Shaping an antibody interface against a bacterial mRNA interferase

The surface this antibody covers on its target, a bacterial mRNA interferase, is built from beta strands and their neighbouring loops. It mixes hydrophobic side chains with polar and charged ones, including several lysines. The binder is an Fv, the paired variable domains of a heavy and a light chain. All structures and binding effects here are computed, and none has been measured.

Target sequence: MAWRVKKLTPKRYEIYFADLNPTAGSEISKIRPVVIISDDAMNKYLETVVICPITSKIHPTWRSRLQIDCAGKQSEIAVDQIRTISKTRLKQKVDQLSNPQASQLRRMITEMYGE

Starting antibody: VH: QVQLVQSGAEVKKPGASVKVSCKASGYTFTSYGMHWVRQAPGQGLEWMGRIGYNSDTAKYAPRLQDRVTMTRDTSTSTVYMELSSLRSEDTAVYYCARLDFFDEDNQFGEMYWGQGTTVTVSS VL: DVVMTQSPLSLPVTLGQPASISCKSSQSLVDYDDLTFLNWFQQRPGQSPRRLIYKVSNRDSGVPDRFSGSGSGTDFTLKISRVEAEDVGVYYCMQLDDLPYTFGQGTRLEIK

Structure prediction before any mutation:
Amino acid sequence: MAWRVKKLTPKRYEIYFADLNPTAGSEISKIRPVVIISDDAMNKYLETVVICPITSKIHPTWRSRLQIDCAGKQSEIAVDQIRTISKTRLKQKVDQLSNPQASQLRRMITEMYGE
Amino acid sequence: QVQLVQSGAEVKKPGASVKVSCKASGYTFTSYGMHWVRQAPGQGLEWMGRIGYNSDTAKYAPRLQDRVTMTRDTSTSTVYMELSSLRSEDTAVYYCARLDFFDEDNQFGEMYWGQGTTVTVSS
Amino acid sequence: DVVMTQSPLSLPVTLGQPASISCKSSQSLVDYDDLTFLNWFQQRPGQSPRRLIYKVSNRDSGVPDRFSGSGSGTDFTLKISRVEAEDVGVYYCMQLDDLPYTFGQGTRLEIK
């Protein structure tokens, strides 16, 4: 049933389980939730997506971490660990950011990586 | 010890509303959401919805979304489920449940259920 | 909505004998290397439900090893290798793959 996986086009701000192995050092690893941050035009045509990992190990004072609800559980987006991954690493969709959360994420990315 | 303690049994007339409480203890209340599941007499389980760890993130079963509201009060560590426009079909035991959907160490945490609250709807 | 269909709905079993409960979903649950959100619950008479199995085949803490789960796609099975008196109750499968989350109708296990 490979075509079911290939028909899934991930959308920006959707949250998927993804296989992040292998990793090195302090990189967030394991199969875990990730949020798609690449835009929908890129997500439609490229074989990769850009993501931030989501972790349940909470560090509320870290400027690089955004607190979110992930399927009901308090979690945080690790904006300091932006990665490009193959779409084949994406598993099932588990949640989606609200519009306010998406706005907060954009501001944080701009502060960390933009001008 | 995680405990979920629900309010007592209720008897209601058709068209009324019921509000069931679920008081949590033994864990960090503000880090976890709460699910509600009901069970009509002699029937199976029906998922009603969940409220997230903050009150802005509730998700409801479509069949109930027009009549169900879930809220939480962090000062009392209590979650509420209100069902309006009651019908005889809403006669059931109502459970609150904490489901750990994702856990950093084992991918799934533990699951805890309240003792259930019987709601009877009759004329 | 994903419909979960259990069979049998009533399961009389002789003590010490195996039991098997089937759960079929109306659509394939996503299956990536045991990351399928299909759980099994036990509800003993007069009690709240208790999770037995999560993600198809993983036993919850304190669940005896005579319980096992298996399956993929649309077909899932809970097995009890040797039924004991304490196993009396109703067993439910539940999918958490797609909203709304849904349960099977339940299988009532009874001792003959």
């Amino acid at each position: 049933m490979a075509w079911r996986v290939k028909k899934l086009t991930p959308k920006r701000y959707e949250i998927y389980f993804a296989d992040l192995n292998p990793t090195a050092g302090s990189e967030i690893s394991k199969i875990r939730p990730v949020v798609i941050i690449s835009d929908d035009a890129m997500n439609k045509y490229l074989e990769t997506v850009v993501i931030c990992p989501i972790t349940s190990k909470i560090h509320p004072t870290w400027r690089s971490r955004l607190q979110i609800d992930c399927a009901g559980k308090q979690s945080e987006i690790a904006v300091d660990q932006i990665r490009t991954i193959s779409k084949t690493r994406l598993k099932q969709k588990v949640d989606q950011l609200s519009n306010p959360q998406a706005s907060q994420l954009r501001r944080m990315i701009t502060e960390m990586y933009g001008e | 010890q995680v405990q979920l303690v629900q309010s007592g049994a209720e008897v209601k007339k058709p068209g009324a509303s019921v509000k069931v409480s679920c008081k949590a203890s033994g864990y960090t209340f503000t880090s976890y959401g709460m699910h509600w599941v009901r069970q009509a007499p002699g029937q199976g389980l029906e998922w009603m919805g969940r409220i997230g760890y903050n009150s802005d993130t509730a998700k409801y079963a479509p069949r109930l979304q027009d009549r169900v509201t879930m809220t939480r009060d962090t000062s009392t560590s209590t979650v509420y489920m209100e069902l309006s426009s009651l019908r005889s079909e809403d006669t059931a035991v109502y459970y609150c449940a904490r489901l750990d959907f994702f856990d950093e160490d084992n991918q799934f945490g533990e699951m805890y259920w309240g003792q259930g609250t019987t709601v009877t709807v009759s004329s | 909505d994903v419909v979960m269909t259990q069979s049998p709905l009533s399961l009389p079993v002789t003590l010490g004998q195996p039991a098997s409960i089937s759960c079929k979903s109306s659509q394939s649950l996503v299956d990536y290397d045991d990351l399928t959100f299909l759980n099994w619950f036990q509800q003993r008479p007069g009690q709240s439900p208790r999770r037995l199995i999560y993600k198809v085949s993983n036993r919850d803490s304190g669940v005896p090893d005579r319980f096992s789960g298996s399956g993929s796609g649309t077909d899932f099975t809970l097995k009890i290798s040797r039924v004991e008196a304490e196993d009396v109750g109703v067993y439910y499968c539940m999918q958490l793959d797609d909203l709304p989350y849904t349960f099977g109708q339940g299988t009532r296990l009874e001792i003959k």

Antibody residues carry H: for the heavy chain or L: for the light chain, and residues without a prefix belong to the target. Numbering is sequential along each chain. Each step makes one or more replacements in the template, meaning the best design so far.

What happens with H:R50M, in the second heavy-chain binding loop, CDR-H2? The variant is a poorer predicted binder than the starting template. H:Arg50 rests against Ala71, whereas the methionine version cannot be placed reliably on the target. Methionine is long and flexible but uncharged, so the arginine's charged tip may matter, though there are no dependable new contacts to confirm this.

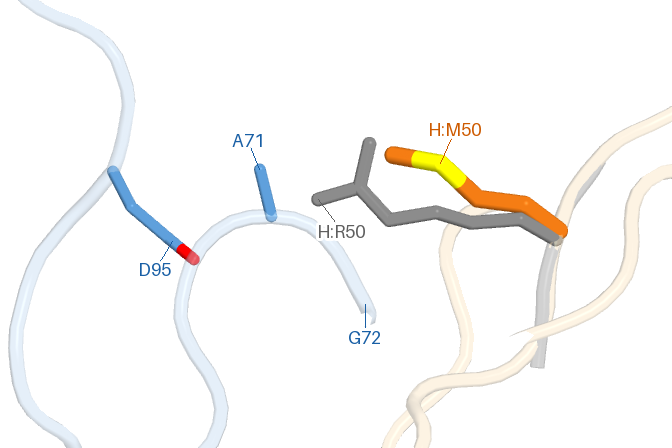
H:R50M is laid onto the earlier pose near Ala71, Gly72 and Asp95, with the old side chain gray, the new one orange and target residues blue. In every panel, a dashed line is a polar contact in that particular model; only those that persist from model to model count as bonds in the text.

How does H:F102L fare in CDR-H3? It is predicted to be deleterious. H:Phe102 lies against Phe17, Pro33 and Ser56, and its backbone hydrogen-bonds to Lys73. With leucine, the arrangement of the complex becomes uncertain. A smaller side chain without a flat ring plausibly covers this patch less well.

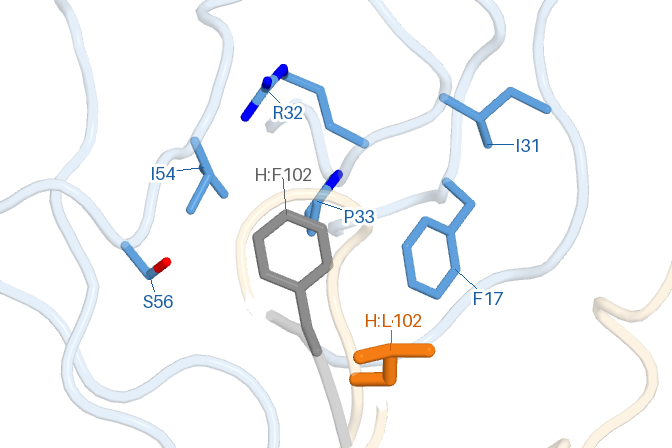
H:F102L is shown with nearby target residues, including Phe17, Pro33 and Ser56.

Does L:S28Y in CDR-L1 make a difference? The replacement is predicted to be neutral, so the template stays. The serine only grazes Arg4, while the tyrosine leans on Trp3. An added aromatic contact, then, does not always bring a predicted gain.

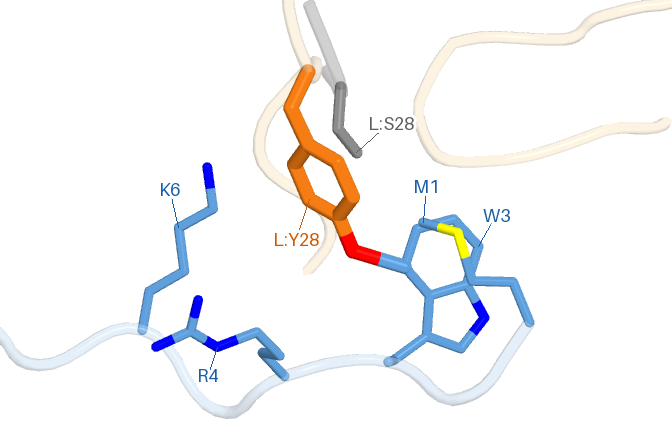
L:S28Y appears beside Met1, Trp3, Arg4 and Lys6.

What about H:S31D + L:Y32D, an aspartate in the first binding loop of each chain? Predicted binding is weaker. In the template, H:Ser31 hydrogen-bonds to Gln74 and L:Tyr32 lies along Lys91. The variant has no trustworthy placement, and neither replacement can be blamed alone. Nearby target lysines are evidently no guarantee that acidic residues will help.

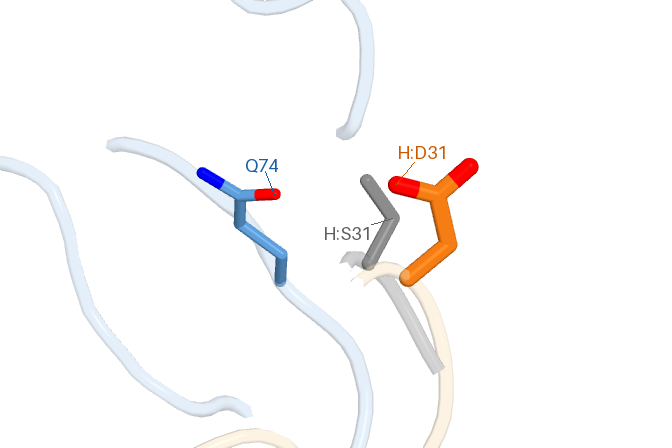
H:S31D is shown next to Gln74.

What does H:F102W do in CDR-H3? The modelled interface improves, and this variant becomes the template. Tryptophan keeps the contacts with Phe17, Pro33 and Ser56 and the backbone bond to Lys73, and it also reaches Thr55. Leucine, phenylalanine and tryptophan rank in order of size, suggesting that this patch rewards a broad aromatic surface.

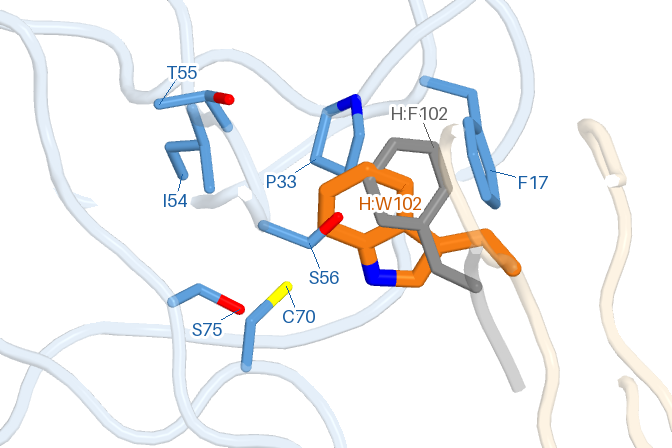
H:F102W is shown among target residues including Phe17, Pro33, Thr55, Ser56 and Cys70.

Further along that loop, how does H:Q107I compare? It is predicted to bind more tightly and is carried forward. The glutamine has no lasting contact with the target, but isoleucine settles against Phe17, probably extending the hydrophobic cover over that ring. H:Trp102 also adjusts, touching Cys70 and bonding to its backbone while giving up the bond to Lys73.

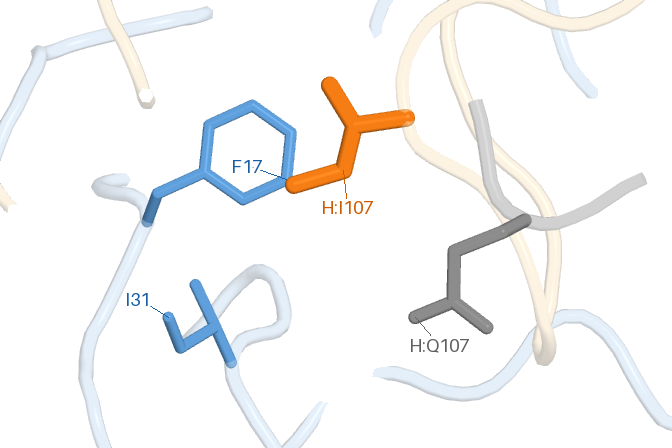
H:Q107I is shown near Phe17 and Ile31, with the old binder laid onto the new pose.

What follows from H:F101W + L:Y32N, in CDR-H3 and CDR-L1? The modelled interface deteriorates, and the pair is set aside. H:Trp101 meets Phe17, Ala71 and Val94 just as the phenylalanine does, while L:Asn32 scarcely reaches the tyrosine's partner, Lys91. Elsewhere, H:Tyr53 and L:Leu35 gain contacts, but CDR-H3 loses hydrogen bonds to the backbones of Cys70 and Lys57. Losing the tyrosine is a plausible cause, though the two replacements cannot be separated.

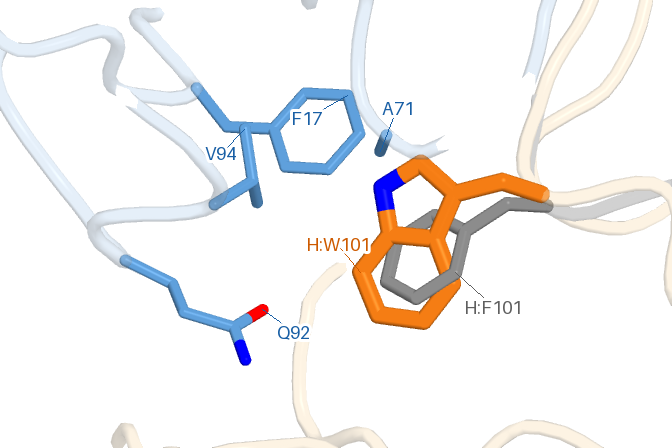
H:F101W appears with Phe17, Ala71, Gln92 and Val94.

Where does H:S31N rank? This variant is predicted to bind more weakly than the template. Asparagine preserves the backbone-to-backbone hydrogen bond with Gln74 but loses the serine's additional bond to that residue. Both side chains are polar, so the difference may lie in where each places its bonding group.

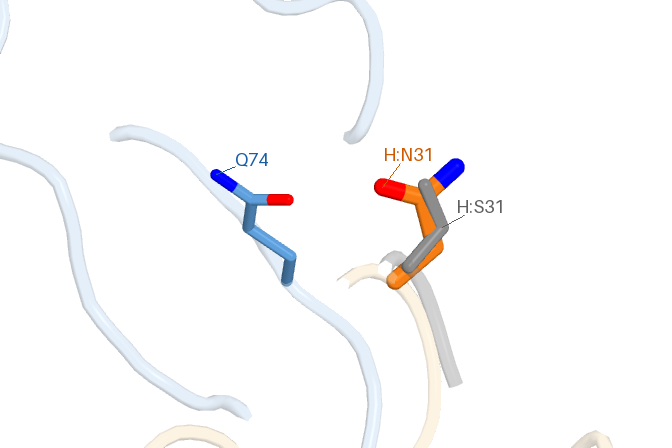
H:S31N is drawn alongside Gln74.

What is the effect of H:I107M? It is predicted to be deleterious, so isoleucine stays. Methionine still meets Phe17 and adds Ile31, and Lys73 gains bonds to H:Trp102 and H:Asp103. However, the CDR-H3 bonds to the Cys70 and Lys57 backbones disappear, as does the contact of L:Val30 with Gln92. The stiffer, branched isoleucine may hold the loop in a more suitable shape.

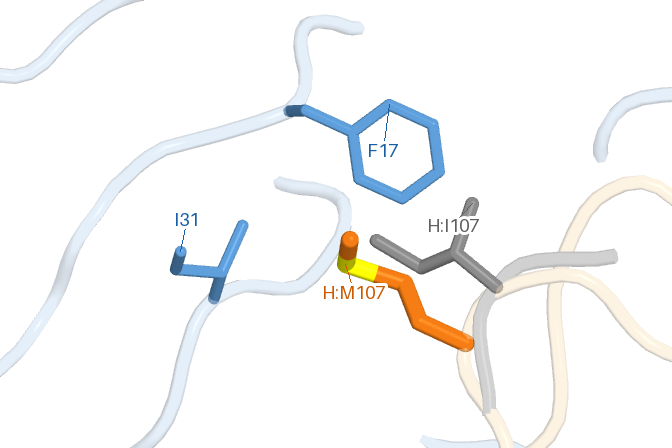
H:I107M is shown with Phe17 and Ile31.

Does removing a CDR-H3 charge with H:D103N matter? Predicted binding is about the same, and the template is kept. Aspartate and asparagine both merely brush Ser56 and Lys73, which fits a peripheral role. Elsewhere, H:Tyr53 gains contact with Lys73 and H:Glu104 loses its bond to the Lys57 backbone, with no clear net effect.

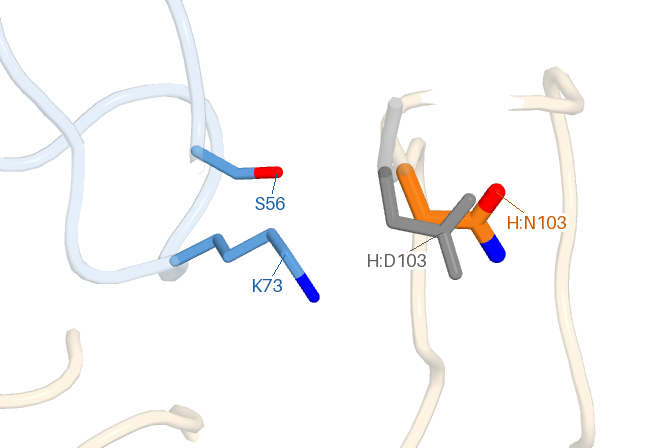
H:D103N appears near Ser56 and Lys73.

How does H:S31R + L:D97T, in CDR-H1 and CDR-L3, turn out? The pair is predicted to be beneficial, and both enter the template. Arginine retains the hydrogen bonding to Gln74, lies against that residue and extends to the Ser56 backbone, despite approaching the like charge of Lys73. A new salt bridge from H:Asp100 to Lys73 may offset that repulsion. L:Thr97, like the aspartate before it, hardly meets the target, but L:Asp31 gains hydrogen bonds to Gln92. Either replacement could contribute.

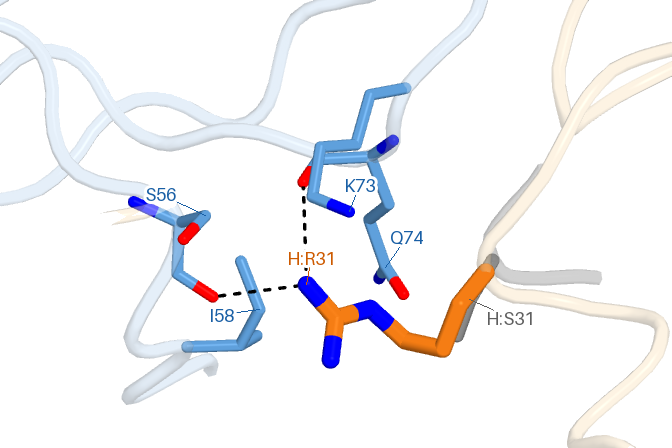
H:S31R is shown with Ser56, Ile58, Lys73 and Gln74.

What happens with H:R31H? The result is a poorer predicted binder. Histidine keeps only the backbone pairing with Gln74, and the salt bridge between H:Asp100 and Lys73 is lost. Because L:Thr97 is still present, this step shows that the arginine matters relative to histidine, probably through its reach and its hydrogen-bonding tip.

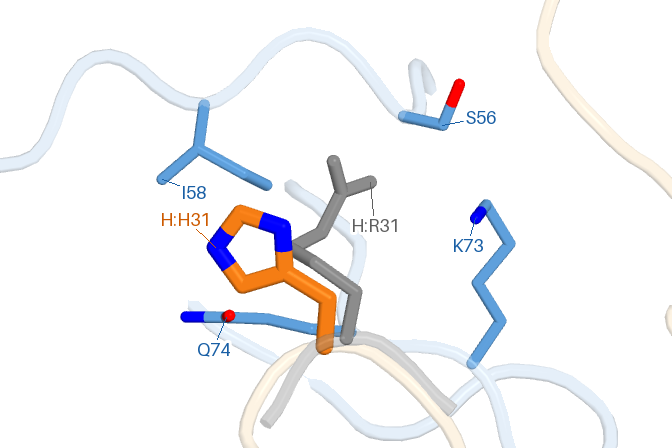
H:R31H is drawn beside Ser56, Ile58, Lys73 and Gln74.

What comes of H:Y32F + H:D103G, in CDR-H1 and CDR-H3? Predicted binding is weaker than the template's. H:Phe32 presses against Lys73, which the tyrosine only skims, and H:Gly103 remains marginal to the interface. Contacts with Ile31 and Ile58 appear elsewhere, but H:Asp100 again loses its salt bridge. That loss, or a loop loosened by glycine, might be responsible, but the mixed changes leave the cause open.

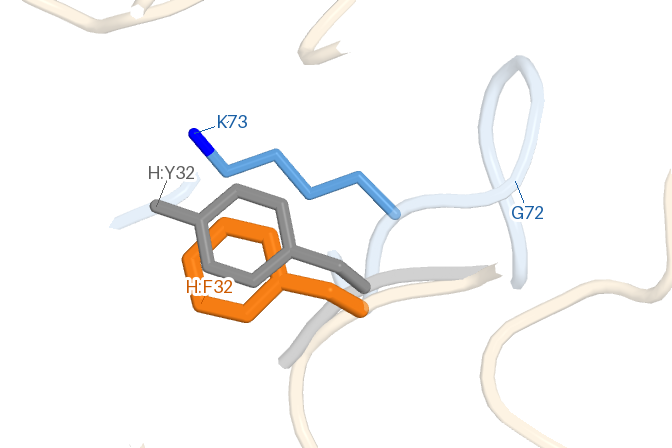
H:Y32F is shown near Gly72 and Lys73.

How does H:R31K + H:G52R, in CDR-H1 and CDR-H2, compare? The modelled interface deteriorates sharply. H:Lys31 holds none of the arginine's contacts steadily. H:Arg52, replacing a glycine just within reach of Asp69 and Gly72, engages Gln67 and Ile68 and forms a salt bridge with Asp69. But the antibody shifts on the target, H:Arg50 loses Ala71 and Asp95, and H:Tyr53 loses its backbone pairing with Gly72. The bulky newcomer may force this movement, although its effect is not isolated from the lysine's.

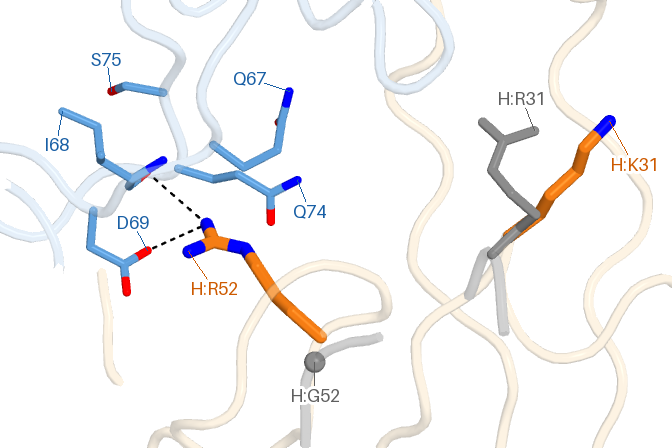
H:R31K + H:G52R is shown with Gln67, Ile68, Asp69, Gln74 and Ser75, with the old binder laid onto the new pose.

The best design in the series carries H:S31R + H:F102W + H:Q107I + L:D97T. It is a far better predicted binder than the start, and its interface is modelled with moderate confidence.

Final antibody: VH: QVQLVQSGAEVKKPGASVKVSCKASGYTFTRYGMHWVRQAPGQGLEWMGRIGYNSDTAKYAPRLQDRVTMTRDTSTSTVYMELSSLRSEDTAVYYCARLDFWDEDNIFGEMYWGQGTTVTVSS VL: DVVMTQSPLSLPVTLGQPASISCKSSQSLVDYDDLTFLNWFQQRPGQSPRRLIYKVSNRDSGVPDRFSGSGSGTDFTLKISRVEAEDVGVYYCMQLTDLPYTFGQGTRLEIK

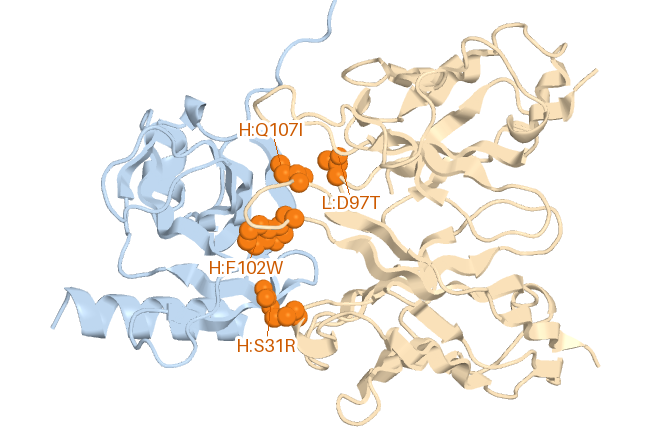
The whole final complex has the target in pale blue and the binder in pale orange, with side chains that differ from the start as orange spheres.

For this target, the predictions favor a hydrophobic cluster around Phe17. That means a large aromatic at H:102, where tryptophan ranks highest, and a branched hydrophobic residue at H:107, where isoleucine outranks glutamine and methionine. H:Phe101, L:Leu35 and L:Phe37 complete the cluster. At H:31 they favor a side chain that can hydrogen-bond to Gln74, with arginine also reaching the Ser56 backbone, and at H:50 an arginine beside Ala71 and Asp95. In the final model, H:Tyr53 and L:Tyr32 lie against the target, while H:Asp100, H:Glu104, H:Asp105 and L:Asp33 pair with Lys73, Arg32, Lys30 and Lys91, respectively, though none of these is varied alone.

The predictions argue against shrinking H:102, putting methionine at H:50, or using asparagine or histidine at H:31. With less certainty, since the evidence comes from paired replacements, they also discourage small polar residues at L:32 and bulk at H:52.